Antibody Fv designs against a halobacterial ArsR family regulator

The target is an ArsR family transcriptional regulator from Halobacteria.

Target sequence: MSVTRRDVLEELERQSDASTGKRTSVESLADALAADERTVREQLDGLESCALADIDANGRVRITVTGEELLALDLDEMIVVDAEVTDRG

Starting Fv, numbered sequentially along each chain: VH: EVQLVESGGGLIQPGGSLRLSCAASGLTISSYVMSWVRQAPGKGLEWVSVIYILGTTHYADSVKGRFTISRDNSKNTLYLQMNSLRAEDTAVYYCARGDHRLESWGQGTLVTVSS VL: DIQMTQSPSSLSASVGDRVTITCQASQDIDSDLNWYQQKPGKAPKLLIYDATALQTGVPSRFSGSGSGTDFTFTISSLQPEDIATYYCQQSFGIPYTFGQGTRLEIK

A model of the two together, with the target as the first chain:
């Protein structure tokens, strides 16, 4: 079953919080999405490259404020790598 | 090469207003999260404000309601409008790229609020 | 707001010494902690993020450790160019507060 970046971003919003720093794991996201962890990790890497997710040095993940902004605007814009959008470093 | 250059600092009386500018080159400010951080003379760093890619803003409680962060994408410039200035706002003001991790910094501009 | 307390406030050491600076958070911040270096008259520079990750271009003599509330910044062999004030900063949640700083000088 295919899991989209939007699906992962929406679940990341449910499990994490940009303002309070709450993080989640690839395992927890995969369980909630009924998807394998490798597929979820690939989508998270895409989200990070667009500055929509923050993956820390320990591999734990949270949604960014920009990710929350995108979902609040209810945009169907592609979550696509833009050369001008900063990912995690 | 990313460069951030602050300007607009100076001496102002309490209650006055001042607008700081941060001109960017080597990056497009609309594509990045941008922050202001200040440092009172001889003191530590204090986060002041942030503007996110889609326009959400946040402020430190000490400046909320008095300071406004904004940007003009056509000029590739970040602004900090400072109103109702107080002596405790005296500081060097830095602009920086990022929010929780501040990677590129300008050289700063000094604001002195004194009678 | 999350308060960050650094120790010591100032420190003198000799070239080649191992230098240790600590930072304590007022609550559990996981590993969401950064370390910055500020040389006199200059803007701060990010050295370490996520408690342990070295920023690109930063010498390997700099390191960070810790999680939860207690964090440590270490210079394994002090060099003359490391004279600076060092700040920790929590990256856990808004507002992203800094420690008060540790001034490092050469004996």
């Amino acid at each position: 079953m295919s899991v989209t970046r939007r699906d992962v971003l929406e679940e990341l919003e449910r499990q994490s919080d940009a303002s309070t720093g709450k993080r989640t794991s690839v395992e927890s996201l995969a369980d909630a999405l009924a998807a394998d962890e490798r597929t979820v990790r690939e989508q998270l890497d895409g989200l990070e490259s667009c500055a929509l997710a923050d993956i820390d040095a320990n591999g734990r993940v949270r949604i960014t404020v920009t990710g929350e902004e995108l979902l609040a605007l209810d945009l169907d814009e592609m979550i696509v790598v833009d050369a001008e959008v900063t990912d995690r470093g | 090469e990313v460069q951030l250059v602050e300007s607009g600092g100076g001496l102002i009386q309490p209650g006055g207003s001042l607008r700081l500018s941060c001109a960017a080159s080597g990056l497009t400010i609309s594509s990045y999260v941008m922050s202001w951080v200040r440092q009172a003379p001889g003191k530590g760093l204090e986060w002041v404000s942030v503007i996110y890619i889609l326009g959400t803003t946040h402020y430190a409680d000490s400046v909320k309601g008095r300071f406004t962060i904004s940007r003009d994408n056509s000029k590739n410039t970040l602004y900090l409008q400072m109103n109702s200035l107080r002596a405790e706002d005296t500081a060097v003001y830095y602009c920086a790229r990022g929010d929780h991790r501040l990677e590129s910094w300008g050289q700063g501009t000094l604001v002195t609020v004194s009678s | 707001d999350i308060q960050m307390t650094q120790s010591p406030s100032s420190l003198s050491a000799s070239v080649g010494d191992r230098v240790t600076i600590t930072c304590q958070a007022s609550q559990d911040i996981d590993s969401d902690l950064n370390w910055y270096q500020q040389k006199p008259g200059k803007a701060p520079k990010l050295l370490i993020y996520d408690a342990t990750a070295l920023q690109t271009g930063v010498p390997s003599r700099f390191s960070g450790s810790g999680s939860g509330t207690d964090f440590t910044f270490t210079i394994s062999s002090l060099q003359p160019e490391d004279i600076a004030t060092y700040y920790c900063q929590q990256s856990f949640g808004i507002p992203y507060t800094f420690g008060q700083g540790t001034r490092l000088e050469i004996k």

All structures and changes in binding here are a computational model's predictions about the interface, and none is measured.

The first design combines heavy T56I, H58N and E103K. It ranks far lower than the start, with no reliable binding pose. Heavy T56 lies against target V65 and E69 and hydrogen bonds to E69, while heavy H58 and E103 have no consistent contact. Isoleucine removes a hydroxyl and the lysine reverses a charge, but their effects cannot be separated.

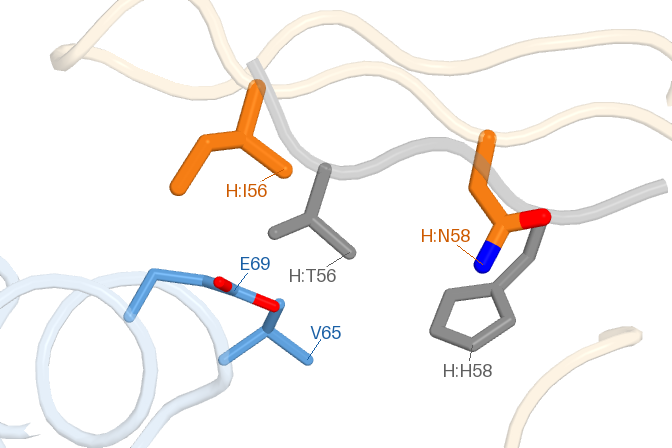
Heavy T56I and H58N near target V65 and E69, with old side chains gray, new ones orange and target residues blue. Only one of the repeated predictions is pictured each time, with dashes for its possible hydrogen bonds; the text goes by what most predictions agree on, which may be fewer bonds.

Heavy D99H, also made on the starting Fv, gives much weaker predicted binding. The original aspartate in CDR-H3 has no regular contact with the target, yet the model cannot place the variant convincingly. The contacts do not explain this, though the aspartate may support the loop's shape.

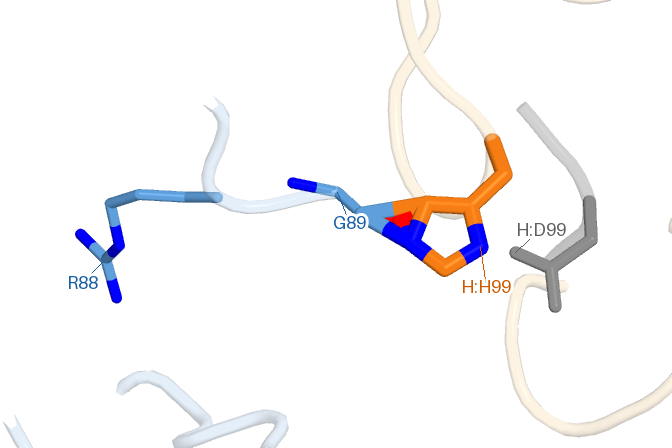
Heavy D99H with target R88 and G89.

With light S31I, T52S and I94L, predicted binding is stronger, and this becomes the best design so far. Light S31 only grazes target N58, whereas the larger isoleucine rests against both D56 and N58. Light 52 stays away from the target, and light L94 keeps the backbone hydrogen bond to target S19. The added packing is a plausible source of the gain, although the three mutations are not tested apart.

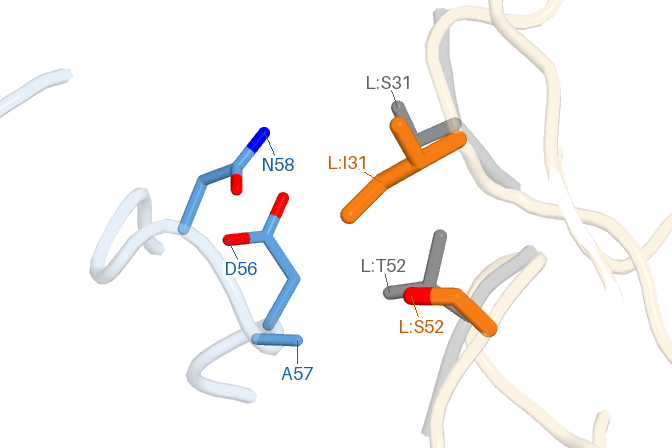
Light S31I and T52S with target D56, A57 and N58.

Adding heavy S31V, Y52N and D99E makes the design rank far lower. Heavy Y52 covers V65 on a target helix, while the asparagine hydrogen bonds to target T66 and E69 instead. Heavy L54 and G55 lose their backbone bonds to E69, and heavy V31 and E99 make only faint contact. The new polar contacts appear not to make up for the disturbed fit of CDR-H2.

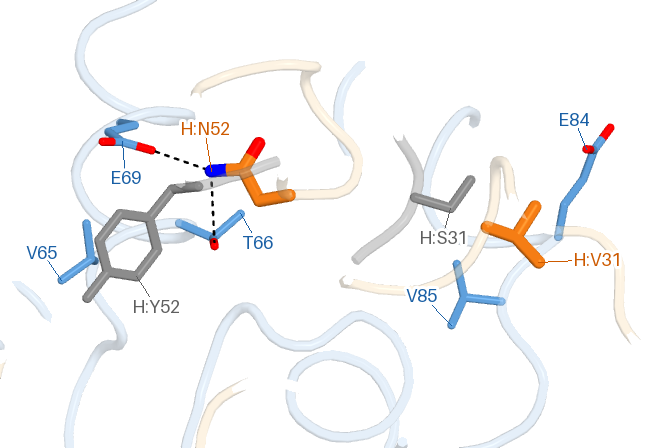
Heavy Y52N and S31V with target V65, T66, E69, E84 and V85.

Heavy Y32S and V33L with light D50A leave predicted binding much weaker, and no dependable pose emerges. The two original heavy residues only brush the target. Light D50 sits against target D56 and A57 and hydrogen bonds to the A57 backbone, which an alanine side chain cannot do. That loss may matter, as may changes within CDR-H1.

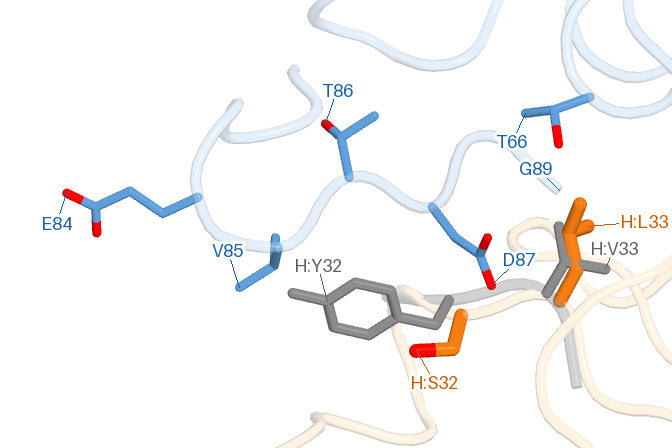
Heavy Y32S and V33L with target T66, E84, V85 and T86.

Heavy T56K ranks higher and is carried forward. The lysine gives up threonine's contact with target V65 and its side-chain hydrogen bond to E69, but still lies along E69 and keeps the backbone bond. Nearby, heavy L54 gains contact with target T66. A positive charge probably suits this acidic target, although no salt bridge appears.

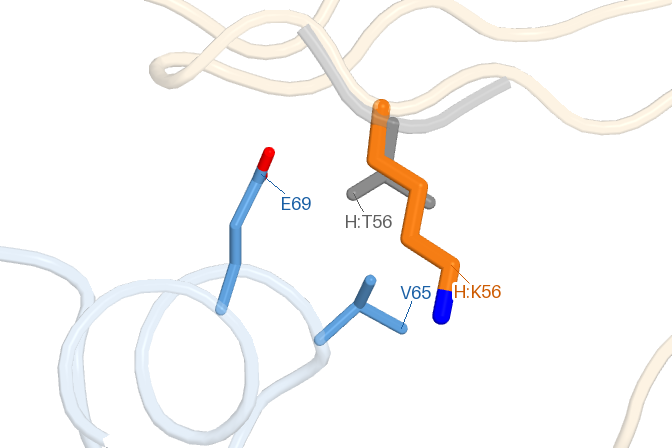
Heavy T56K beside target V65 and E69.

The next design carries heavy Y52A with light I31F and D50N, and it ranks far lower. It has no trustworthy pose from which to read new contacts. Alanine removes the ring that covers target V65, phenylalanine adds bulk beside target D56 and N58, and asparagine neutralizes the group next to target A57. Any of these could be responsible.

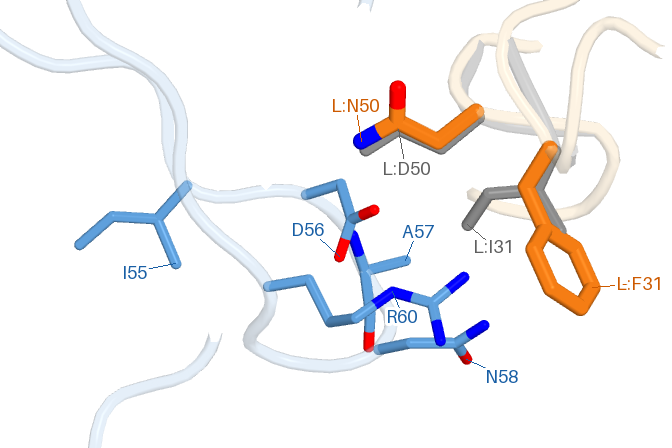
Light D50N and I31F laid onto the earlier design's pose, near target D56, A57 and N58.

Predicted binding is stronger with heavy H100I and light P95H, and both join the best design so far. Heavy H100 only skims target D54 and R62, while isoleucine settles against D54 on a target strand. Even a charged residue offers carbon atoms for a nonpolar side chain to rest on. Light 95 has no consistent contact before or after, but an indirect contribution remains possible.

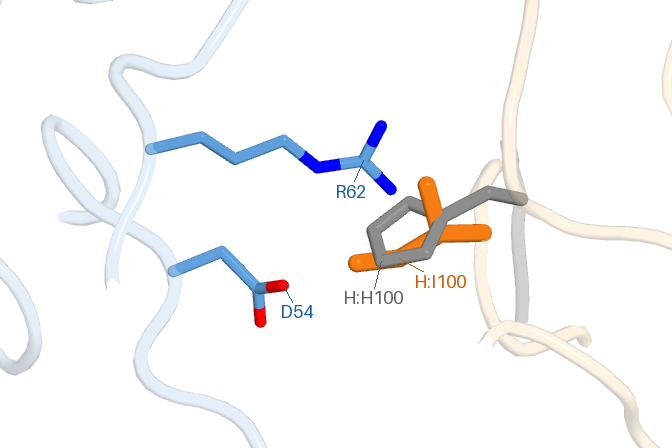
Heavy H100I with target D54 and R62, with the old binder laid onto the new pose.

Heavy Y52N and I100F together with light F92Y rank far lower. The pose moves, with heavy F100 reaching target D54, R62 and T64, while light Y92 bonds to the target T20 backbone but loses the bonds to G21 and R62. Heavy N52 again leaves target V65 for T66 and E69, and heavy L54, G55 and K56 all lose their backbone bonds to E69. The wider contact at heavy 100 seems not to offset these losses.

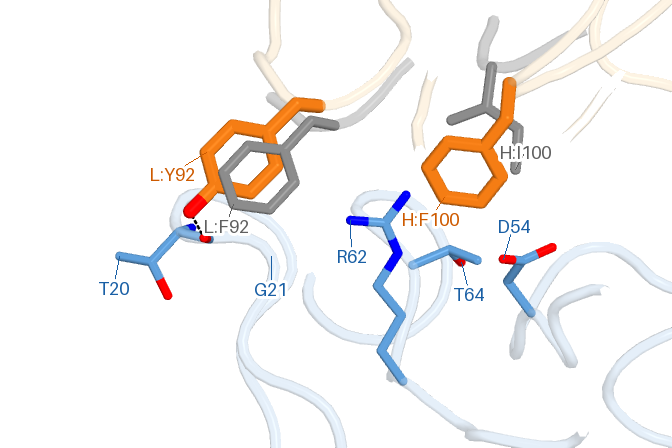
Light F92Y and heavy I100F with target T20, G21, D54, R62 and T64.

Pairing light D50E with F92Y weakens predicted binding. The longer glutamate keeps the hydrogen bond to target A57 but brings its negative charge close to target D54, which may repel it. Light Y92 trades the bond to target G21 for one to the T20 backbone. Heavy I100 also loses its packing against target D54, and light I31 its packing against N58.

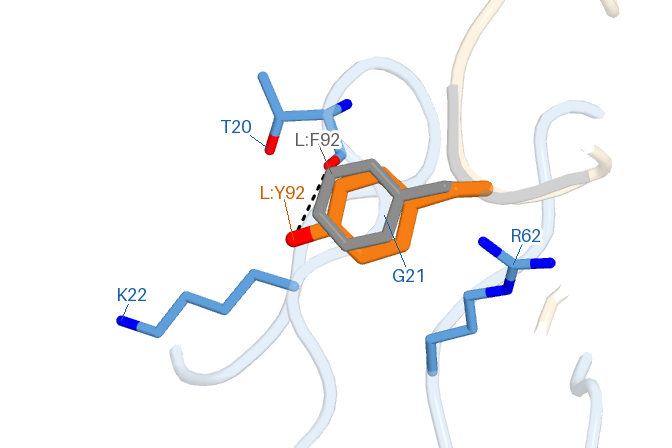
Light F92Y, from the design that also has light D50E, with target T20, G21, K22 and R62.

Light F92Y alone leaves the ranking about the same and is not kept. Tyrosine preserves phenylalanine's contact with the target loop at T20 and G21, along with the backbone bonds to G21 and R62. Its extra hydrogen bond to the T20 backbone brings no clear benefit. This points to light D50E as the likely cause of the previous drop.

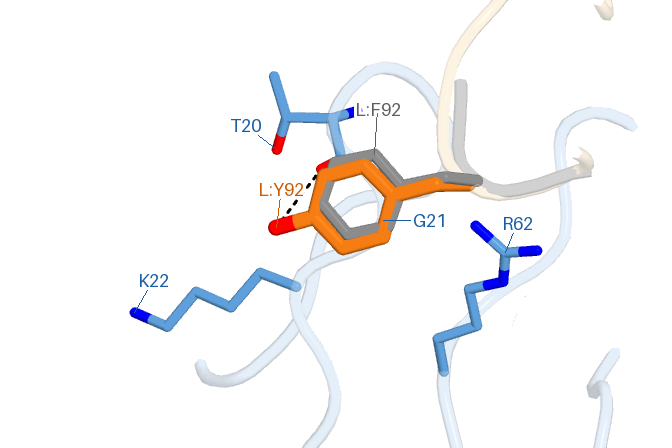
Light F92Y with target T20, G21, K22 and R62.

Heavy I53T and L54V make predicted binding much weaker. Heavy I53 rests on target T66, and heavy L54 spans T66, E69, L70 and L73 along the helix. Threonine hardly reaches T66, valine retains only E69, and the backbone bonds from heavy 54, 55 and 56 to E69 disappear. The smaller side chains probably cannot seat the loop against this partly hydrophobic surface.

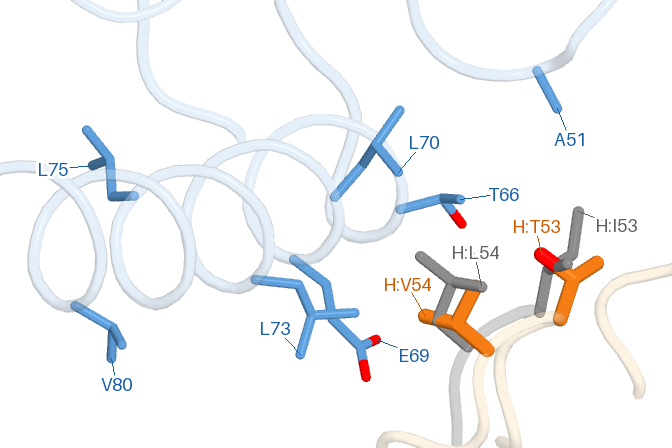
Heavy L54V and I53T with target T66, E69, L70 and L73.

A design with heavy Y52L, heavy R101Q and light I31V ranks far lower and yields no credible pose. Heavy R101 forms a salt bridge with target D54 in the best design so far, and neutral glutamine cannot replace it. The other mutations shrink the side chains facing target V65 and target D56 and N58, so the cause remains open.

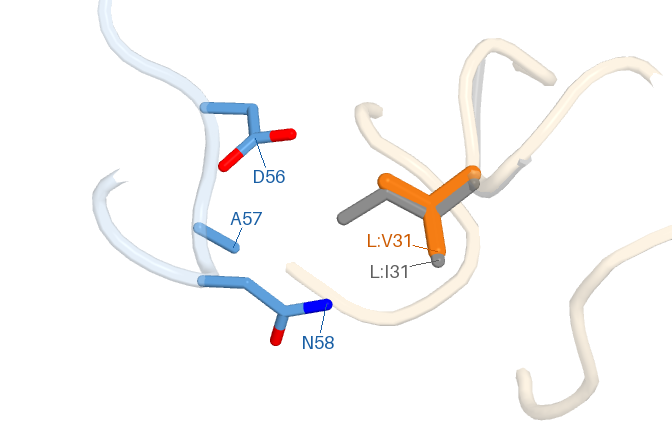
Light I31V laid onto the earlier design's pose, near target D56, A57 and N58.

With heavy Y52V and light F92Y, predicted binding is again much weaker. Valine contacts target T66 instead of V65 and the pose is displaced, with light Y92 bonding to target T20 and R62 but no longer G21. Since light F92Y alone changes little, the heavy mutation is the likely cause. Hydrophobic character alone seems insufficient at heavy 52 without tyrosine's size and shape.

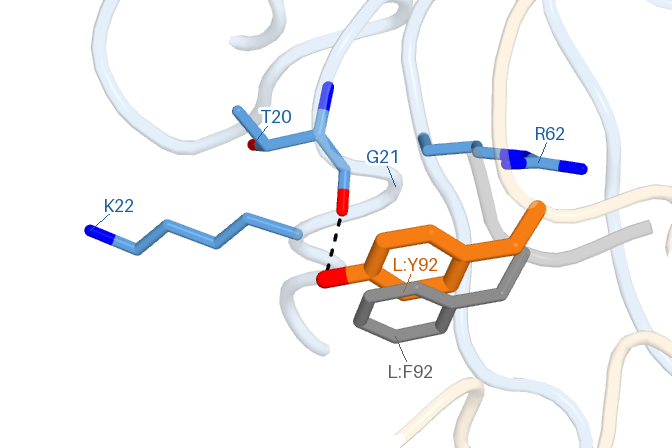
Light F92Y, from the design that also has heavy Y52V, with target T20, G21, K22 and R62.

Heavy I53A ranks lower. Isoleucine sits against target T66, whereas alanine makes only glancing contact with T66 and E69. Heavy L54 also loses its contact with T66, suggesting that bulk at heavy 53 helps position its neighbor.

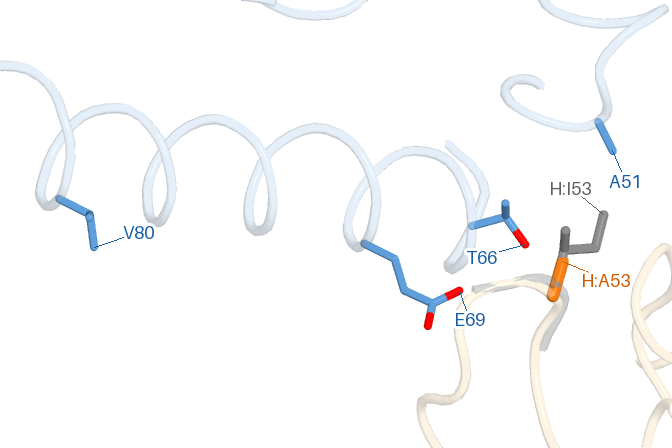
Heavy I53A with target A51, T66, E69 and V80.

Light S91G, F92Y and G93D give stronger predicted binding and become part of the best design so far. Light G91 keeps the backbone bond to target R62, Y92 adds its bond to target T20, and D93 just brushes target S19 and T20. Light D32 gains a salt bridge with target R62, although light L94 loses its backbone bond to S19 and heavy R101 comes near the like-charged target R23. As F92Y alone is neutral, the gain probably depends on one or both flanking mutations, perhaps through a reshaped CDR-L3.

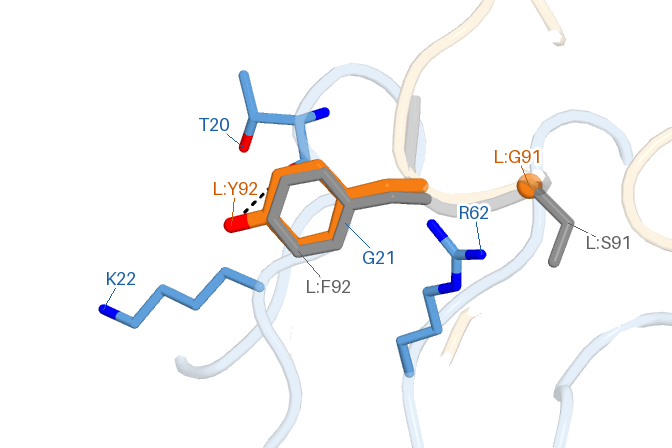
Light F92Y and S91G with target T20, G21, K22 and R62.

Heavy L54Q with light Y92Q and L94P ranks far lower, and the model finds no convincing pose. The glutamines replace the leucine on target T66, E69 and L70 and the ring on target T20 and G21. Proline constrains the backbone where light L94 meets target S19. Both chains may lose packing, but the individual costs are unknown.

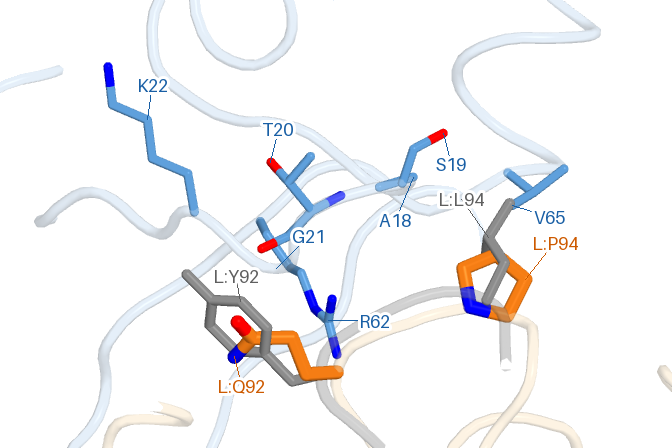
Light Y92Q and L94P laid onto the earlier design's pose, near target S19, T20, G21 and R62.

Combining heavy I100N with light I31D and Y92F leaves predicted binding much weaker. Heavy N100 scarcely reaches target D54, and heavy R101 loses its salt bridge there. Light D31 hydrogen bonds to target N58 but places a negative charge beside D56, while light F92 keeps its packing without the bonds to target T20 and G21. Lost packing and repulsion on the acidic strand are plausible causes.

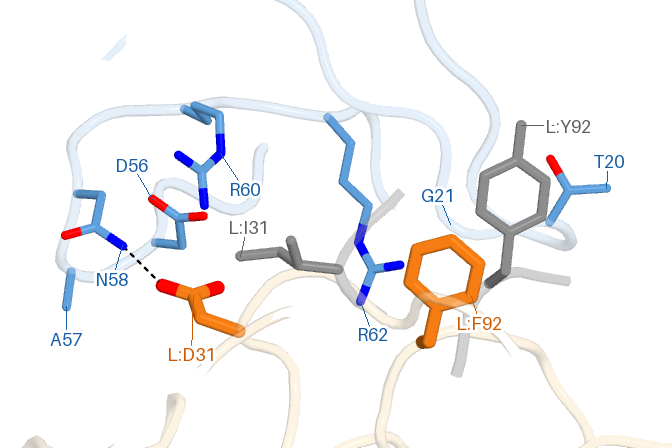
Light Y92F and I31D with target T20, G21, D56, N58 and R62.

The best design overall carries heavy T56K and H100I with light S31I, T52S, S91G, F92Y, G93D, I94L and P95H. It ranks far higher than the start, and its interface is predicted with confidence.

Final sequence: VH: EVQLVESGGGLIQPGGSLRLSCAASGLTISSYVMSWVRQAPGKGLEWVSVIYILGKTHYADSVKGRFTISRDNSKNTLYLQMNSLRAEDTAVYYCARGDIRLESWGQGTLVTVSS VL: DIQMTQSPSSLSASVGDRVTITCQASQDIDIDLNWYQQKPGKAPKLLIYDASALQTGVPSRFSGSGSGTDFTFTISSLQPEDIATYYCQQGYDLHYTFGQGTRLEIK

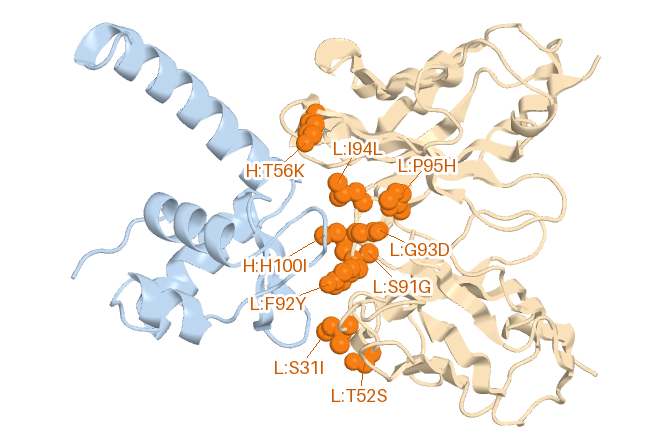
The final complex, with the target pale blue, the binder pale orange and side chains that differ from the start as orange spheres.

On the target helix from V65 to L70, the predictions favor tyrosine at heavy 52, large aliphatic side chains at heavy 53 and 54, and lysine over threonine at heavy 56, with the CDR-H2 backbone bonded to E69. Around target D54, D56 and N58, the higher-ranked designs have isoleucine at heavy 100 and light 31, arginine at heavy 101 and the short aspartate at light 50, though these preferences come from combined mutations. Light D30 and D32 supply acidic partners for target R60, R23 and R62. An aromatic ring at light 92 covers target T20 and G21, best in the setting of light G91 and D93.

The predictions argue against shrinking heavy 52 to 54, bringing more negative charge close to target D54 or D56, and replacing heavy D99 with histidine, despite that position's lack of direct contact. An added hydrogen bond does not by itself improve predicted binding, and designs that gain one while losing established packing rank lower.